How does a small protein settle onto a surface that is both greasy and charged? This site on an S-adenosyl-L-methionine-dependent methyltransferase posed that problem. Its helices offered aromatic and aliphatic side chains, which gain from being buried, close beside arginines, lysines and an aspartate, which give up their water only at a cost.

The target sequence was: MAKEAAKTGAGPTALIAIEQYFPKKERIVEDDLAYQILPSGRAFVRLMQPNLLRSWMVRATEKDLPGIWGGMMCRKRYIDEKLIESLDQMDAVVNLGAGFDTRAYRFPALSNIPVWELDQPENIKPKQARILKMFGTIPSHVRLVAIDFDREDLGAVLKSHGYSTDKRTFFIWEAVTQYLTEKGIRTTFDFLAKAAPGSRLAFTYVLKDFLDGRAMYGWEKGYKRWVANKIWIFGMEPEAWPDFLKEYGWQVIEDVGYAEMAEKYVKPTGRVLASTPIERMVFAEKV

The starting design, a minibinder of 63 residues, was: LTPQELPDRMDAFIVKLMFVQFWAEGDPELEDREGESDEEETAREERQIIKFTAEFIEEVKAA

Co-folded model of the target and the binder:
């Protein structure tokens, strides 16, 4: 993963922080810690408190990149729900490319099992500083693990921090795969292949036809920004995941896009947000 | 600059500003600084927002 991608790890959390300014009944995802955990950008987040400015910013963003707001909120909500549904059956959580994710700190049920948050040092160091400011200590269940994904063996690093393949583990791999080579994807799945049976995985991916430039989905500016600049370099067809995951001992439970999530999470709020098919979520179980 | 172009320019500006603030797209004033309080960082970020807004206004006037 390029260091330029690590510099942008706070962006999703900043949008989630702005989402909290909408009335409670209109929020797609709840995250009371998003503002506080941000390493930067809090001035702009606060600027969005007035409804007029916030609504303008969301509308402009959706015009520029249709579905980026709704998709990002739904993605966060989807993984939240899969994590909560699974917790009674899990002995551990591993967040691969955690960035400034707040899940380890906002679900009380997680306080009873170990949570590893892995990211590059450029994200882990400022995140640790934010956590200390927020809570006065690093919560005892959380292990912030700095890793160079390009140079270090993921399994060895996690093992050295107390991870065990004997524990049923919920793996989060949110908004990371598009930054990796196919070799990097397969190397990560080599690690995941060793997970305890009954472990679960929630990950996101970008459609291969968008990555190949065969379909733009209204994201011409996003294509120029991320694909043409070779920042996003991996995509997959949804139909390919079952056989791909089976190679590593994982079974797809579901693969969903914005349309499925918007019906479940956006429609009940009464909000009208643009959609995009570009990013999808896979939920899987280790067999 | 036509009257129809101004709303599009404004939309592009707020989106650009969002990306600069949240994704630090090459602006060294938005990089993390050690030892900075939340208030100091917010003040620095506010100055950057003001600077970008002034630059945008200048661009619109020149068009």
């Amino acid at each position: 993963m390029a260091k330029e991608a690590a510099k942008t790890g706070a962006g999703p959390t900043a949008l989630i922080a702005i989402e909290q300014y909408f009335p409670k009944k209109e929020r797609i995802v709840e995250d009371d810690l998003a503002y506080q955990i941000l390493p930067s950008g809090r001035a702009f987040v606060r600027l969005m408190q007035p409804n007029l400015l916030r609504s303008w910013m969301v509308r402009a963003t959706e015009k520029d990149l249709p579905g980026i707001w709704g998709g990002m909120m739904c993605r966060k909500r989807y993984i939240d729900e899969k994590l909560i549904e699974s917790l009674d059956q899990m002995d551990a959580v591993v967040n691969l490319g955690a960035g400034f994710d707040t899940r380890a700190y906002r679900f009380p049920a997680l306080s009873n099992i170990p949570v590893w948050e892995l990211d590059q040092p450029e994200n882990i160091k400022p995140k640790q500083a934010r956590i200390l400011k927020m809570f006065g200590t690093i919560p005892s269940h959380v292990r912030l693990v700095a890793i160079d994904f390009d140079r270090e063996d993921l399994g060895a690093v996690l093992k050295s921090h107390g991870y065990s393949t004997d524990k049923r583990t919920f793996f989060i791999w949110e908004a990371v795969t598009q930054y990796l080579t196919e070799k990097g994807i397969r190397t990560t799945f080599d690690f995941l292949a060793k997970a305890a049976p009954g472990s679960r995985l929630a990950f996101t991916y970008v459609l291969k036809d968008f990555l190949d430039g065969r379909a733009m989905y209204g994201w011409e500016k996003g294509y120029k920004r991320w694909v043409a600049n070779k920042i996003w370099i991996f995509g997959m067809e949804p139909e390919a995941w079952p056989d791909f995951l089976k190679e590593y001992g994982w079974q797809v439970i579901e693969d969903v896009g914005y349309a499925e999530m918007a019906e479940k999470y956006v429609k009940p709020t009464g909000r009208v947000l643009a959609s995009t098919p570009i990013e999808r979520m896979v939920f899987a179980e280790k067999v | 600059l036509t009257p129809q172009e101004l709303p599009d320019r404004m939309d592009a500006f707020i989106v650009k500003l969002m990306f600069v603030q949240f994704w630090a797209e090459g602006d060294p004033e938005l990089e993390d600084r050690e030892g900075e309080s939340d208030e100091e960082e917010t003040a620095r970020e506010e100055r950057q927002i003001i600077k970008f807004t002034a630059e945008f206004i200048e661009e619109v006037k020149a068009a």

The binder's first helix lay across the target's F44 and W56, and its second passed over the target's S40 to F44. Each variant was made from the best design so far, the incumbent, and compared with it. Every structure and every effect here was computed, and none was measured.

We begin in the first helix with M18D, which sent computed binding far down. The methionine had rested against the target's L15, F44 and T61, and with aspartate the binder could not be placed reliably. Putting a short, charged side chain into such a largely nonpolar spot probably cost too much.

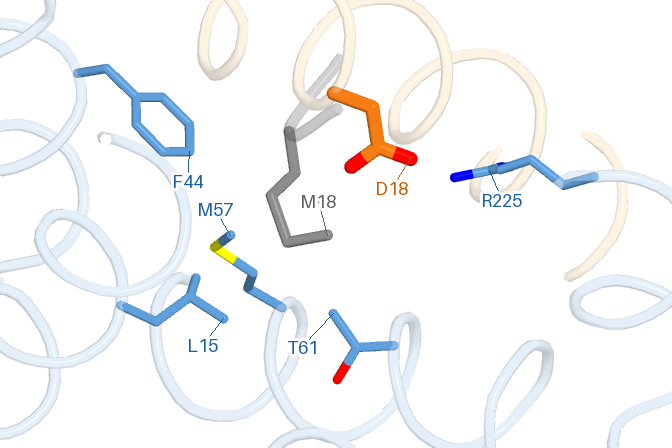
M18D is shown with the old side chain gray, the new one orange, and the target's L15, F44, M57, T61 and R225 blue. In every panel, a dashed line is a polar contact in that particular model; the text follows the consensus of the predictions, so the two can differ.

One turn along, Q21N ranked about level with the incumbent and was not kept. Asparagine met the target's F44 as glutamine had, so the shorter amide apparently served equally well.

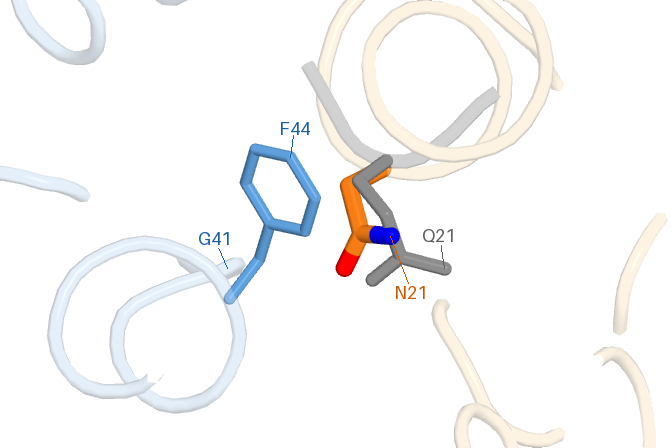
Q21N appears beside the target's G41 and F44.

In the second helix, E41R was predicted to improve binding, and this variant became the incumbent. The glutamate had leaned on the target's S40 and formed a salt bridge with its R42, whereas arginine only grazed those residues and P39. Elsewhere, the binder's V15 reached the target's T61, and its D38 settled against the target's R42. Those adjustments may have helped, but the contacts did not clearly explain why giving up a salt bridge paid.

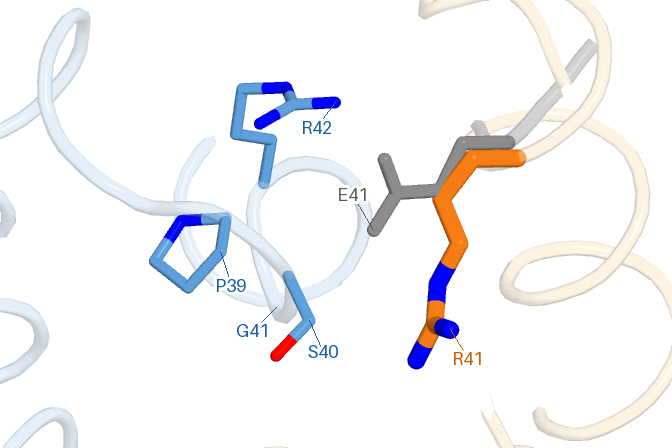
E41R is drawn with the target's P39, S40, G41 and R42.

Pairing W23Y, at the end of the first helix, with R41Y gave a variant that ranked lower. The tryptophan had touched the target's T8 and G11 and hydrogen-bonded to the T8 backbone. Its replacement lay against the target's K7 and T8 without that bond, while the other tyrosine met the target's S40. Either change could have been responsible.

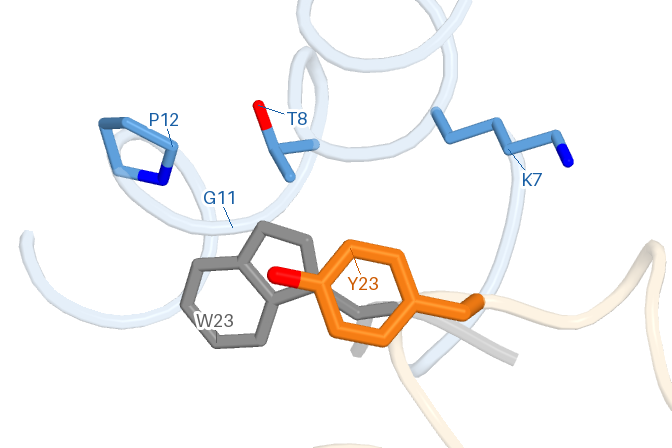
W23Y is seen near the target's K7, T8, G11 and P12.

V15H, midway along the first helix, was expected to reduce affinity. Valine had fitted against the target's A60 and T61; histidine instead contacted the target's D64 and hydrogen-bonded to it. The new polar bond seemingly did not repay the loss of a compact nonpolar fit.

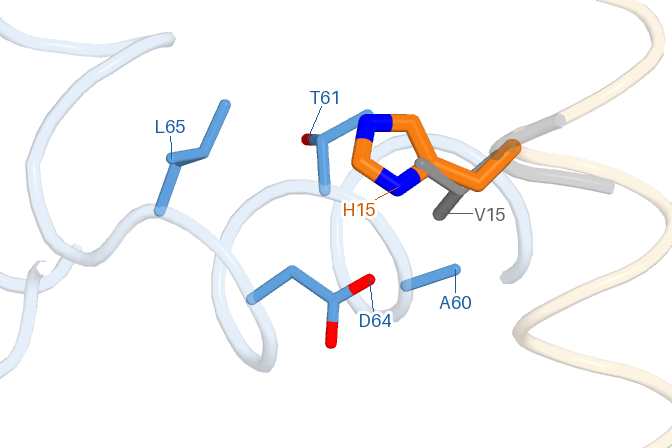
V15H is shown among the target's A60, T61, D64 and L65.

With F22A and T42D, one in each helix, computed binding went down sharply. The phenylalanine had nestled among the target's A14, L15, I18, G41, F44 and V45, and alanine held none of them steadily. The new aspartate traded contact with the target's A43 for salt bridges to R42 and R46, and the binder shifted. An emptied hydrophobic pocket was a plausible cause, though neither change was tested alone.

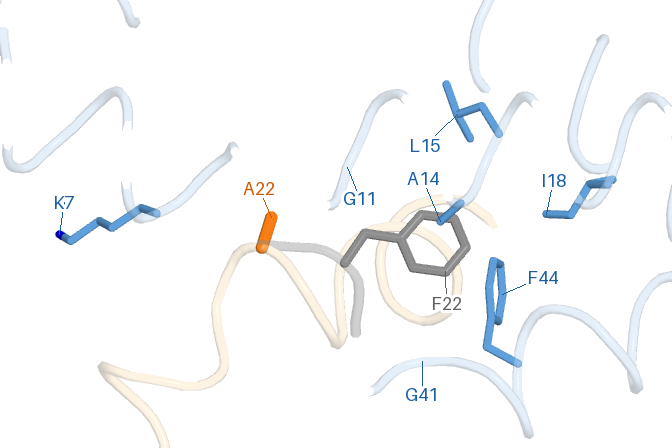
F22A appears with target residues including A14, L15, I18 and F44.

T42Y left computed binding essentially unchanged and was set aside. Threonine had touched only the target's A43, while tyrosine also spread over R42 and R46. Notice that covering more of the target did not, by itself, raise the rank.

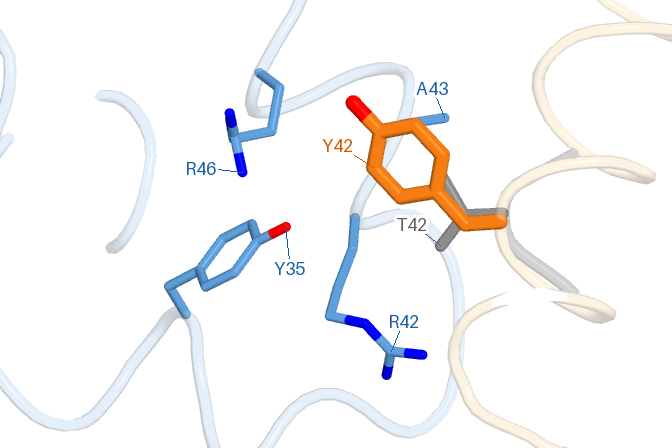
T42Y is drawn beside the target's Y35, R42, A43 and R46.

Farther down the second helix, I49K ranked far worse. Isoleucine had covered the target's A43 and F44, and the lysine variant yielded no dependable arrangement of the complex. The likely trouble was again a charge brought against the nonpolar surface around the target's F44.

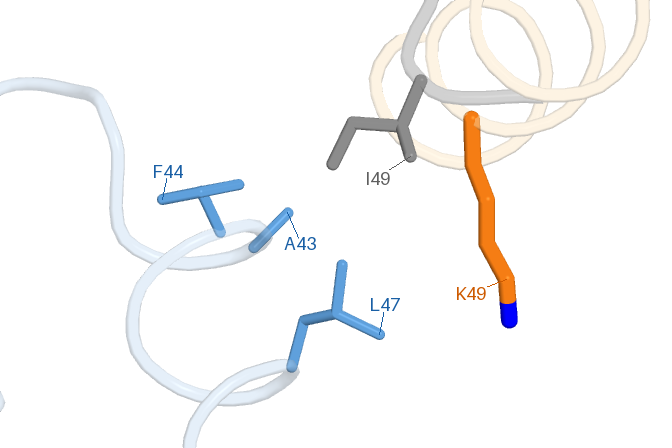
I49K is laid onto the earlier design's pose, near the target's A43, F44 and L47.

E45Q, in the same helix, was predicted to impair binding severely. The glutamate had sat against the target's S40 and G41 and hydrogen-bonded to the backbone of G41, R42 and A43. Glutamine kept no lasting contact, and the binder's F22 lost part of its pocket. Why should so similar a shape matter so much? Backbone NH groups at the start of a helix welcome a negative charge, so the carboxylate probably capped this target helix better than a neutral amide could.

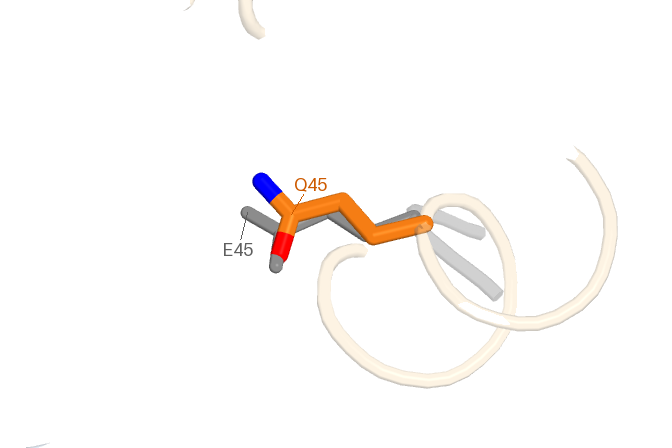
E45Q is shown with the old binder laid onto the new pose and no target residue near enough to draw.

Q21L together with E45S ranked lower than the incumbent. Leucine kept the glutamine's contact with the target's F44, while serine retained backbone hydrogen bonding only to the target's G41. A weaker cap would fit that result, although the leucine's share could not be separated.

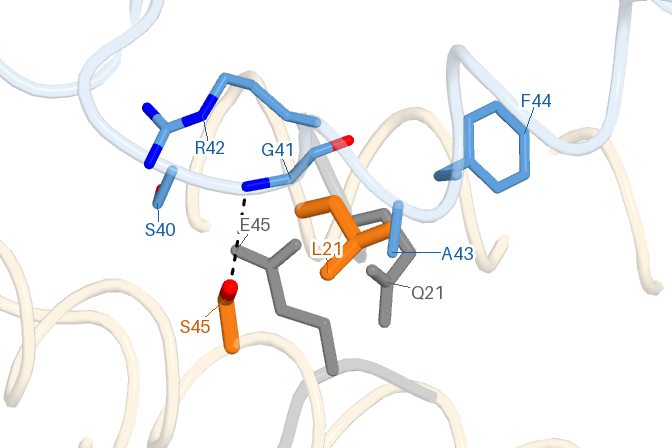
E45S and Q21L appear along the target's S40 to F44.

Back in the first helix, F19G made little difference to predicted binding and was not carried forward. The ring had contacted the target's L65, R225 and W226, and glycine had no persistent partner. That patch apparently contributed little on balance.

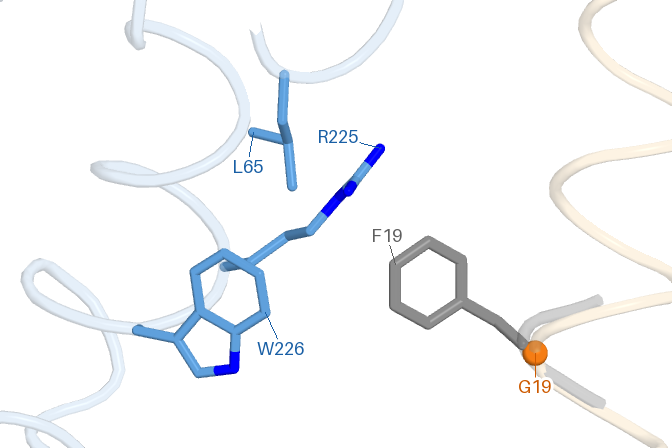
F19G is seen with the target's L65, R225 and W226.

In the loop between the binder's helices, E25T ranked higher and joined E41R in the incumbent. A salt bridge to the target's R225 gave way to a glancing contact with its K7. The binder's V15 also gained the target's D64, while its F19 lost the target's L65. Exposed salt bridges are often worth little, but these contacts left the gain unexplained.

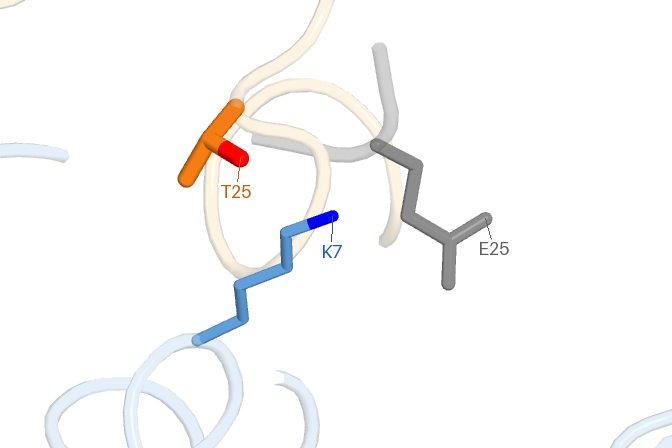
E25T is shown near the target's K7, with the old binder laid onto the new pose.

D8T and M18S, both in the first helix, were together expected to reduce affinity greatly. The aspartate had paired with the target's K63 and the methionine had lain on its F44; without them, the binder's placement became uncertain. The result echoed M18D and suggested a need for nonpolar bulk at that position, though the lost salt bridge may also have counted.

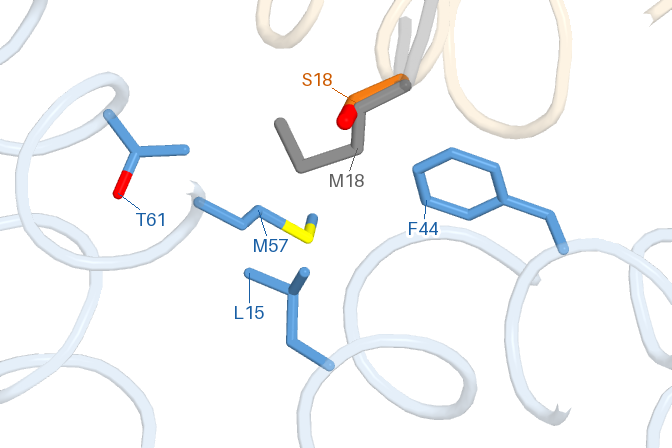
M18S is drawn among the target's L15, F44, M57 and T61.

Nearby, D11F drove computed binding steeply down. Aspartate had touched the target's A60, hydrogen-bonded to W56 and formed a salt bridge with K63. Phenylalanine kept the same neighbors but could supply neither polar interaction, which probably accounted for the drop.

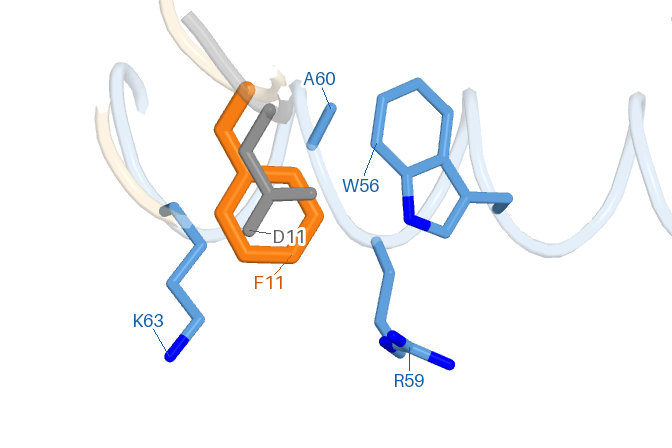
D11F appears beside the target's W56, R59, A60 and K63.

W23F ranked much the same as the incumbent, so tryptophan stayed. By now that tryptophan lay on the target's T8 and G11 without its earlier hydrogen bond. Phenylalanine covered the same ground and reached the target's K7, so a smaller ring seemed sufficient.

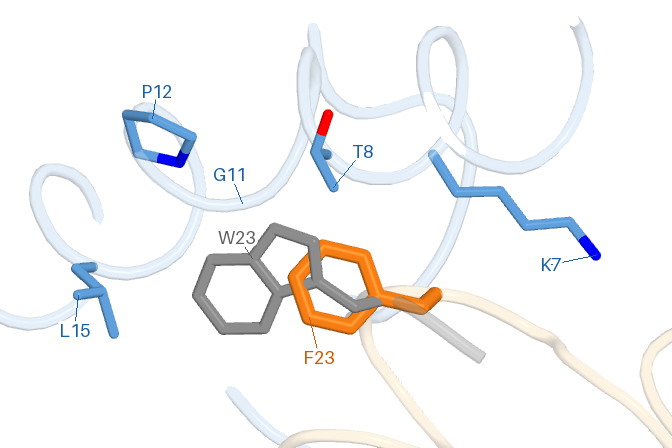
W23F is shown with the target's K7, T8, G11, P12 and L15.

The combination of D11W and W23E was predicted to impair binding. The new tryptophan spread across the target's W56, A60, T61 and D64 but lacked the aspartate's hydrogen bond and salt bridge. The glutamate kept the target's T8 and lost G11. The direction agreed with D11F, although this drop was smaller and could not be assigned to either change.

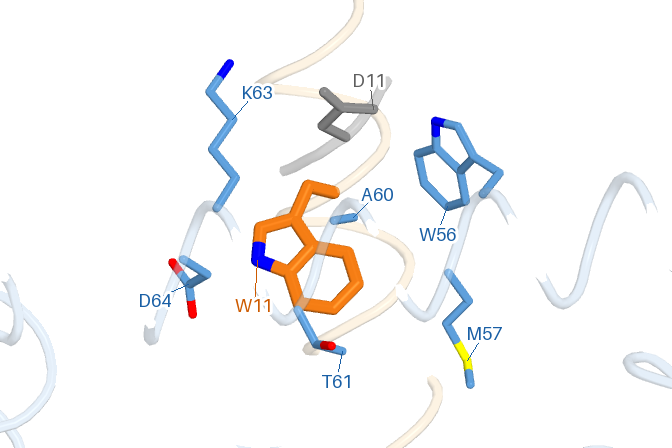
D11W is seen among target residues including W56, A60, K63 and D64.

With F22L in the first helix and E46M in the second, computed binding went up, and both changes were kept. Leucine still met the target's A14, L15, G41 and F44, though no longer I18 or V45. Methionine rested on the target's A43, which glutamate had only brushed. A better pocket fit, added nonpolar contact from the second helix, or both could have supplied the gain.

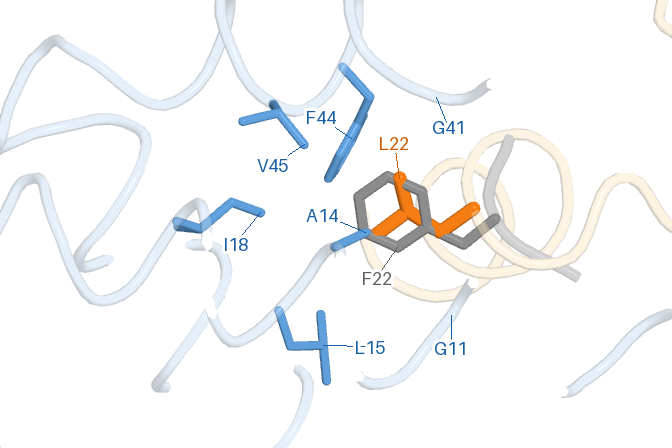
F22L is drawn with target residues including A14, L15, I18, G41 and F44.

That variant, carrying F22L, E25T, E41R and E46M, was the best overall. It ranked far higher than the start, and its interface was predicted with confidence.

Its sequence was: LTPQELPDRMDAFIVKLMFVQLWATGDPELEDREGESDEERTAREMRQIIKFTAEFIEEVKAA

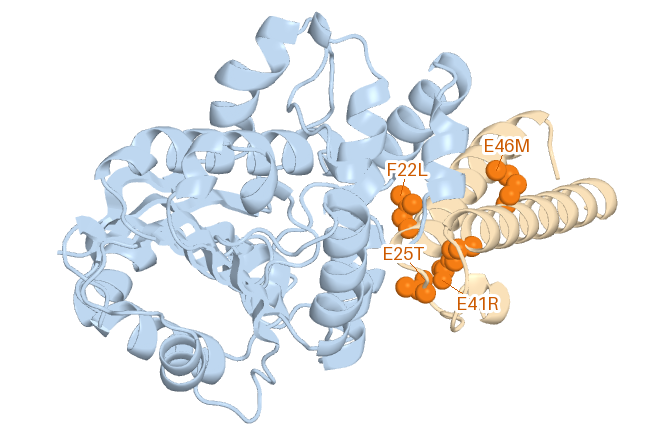
The whole final complex is shown with the target pale blue, the binder pale orange, and side chains that differ from the start as orange spheres.

So what did this target want? The predictions favored a nonpolar core around the target's F44, with methionine at binder position 18, isoleucine at 49, and a sizeable hydrophobic residue at 22, where leucine did best in the company of methionine at 46. They also favored two well-placed binder carboxylates: E45 against the backbone of the target's G41 to A43, and D11 beside the target's W56 and K63. At binder position 15, compact valine was preferred to histidine.

Binder positions 19, 21, 23 and 42 each tolerated a substitution, and threonine at 25 and arginine at 41 ranked above glutamates that had formed salt bridges. What the predictions argued against was putting charged or very small side chains into the core, and giving up either anchoring carboxylate, even for a side chain of similar shape or larger surface.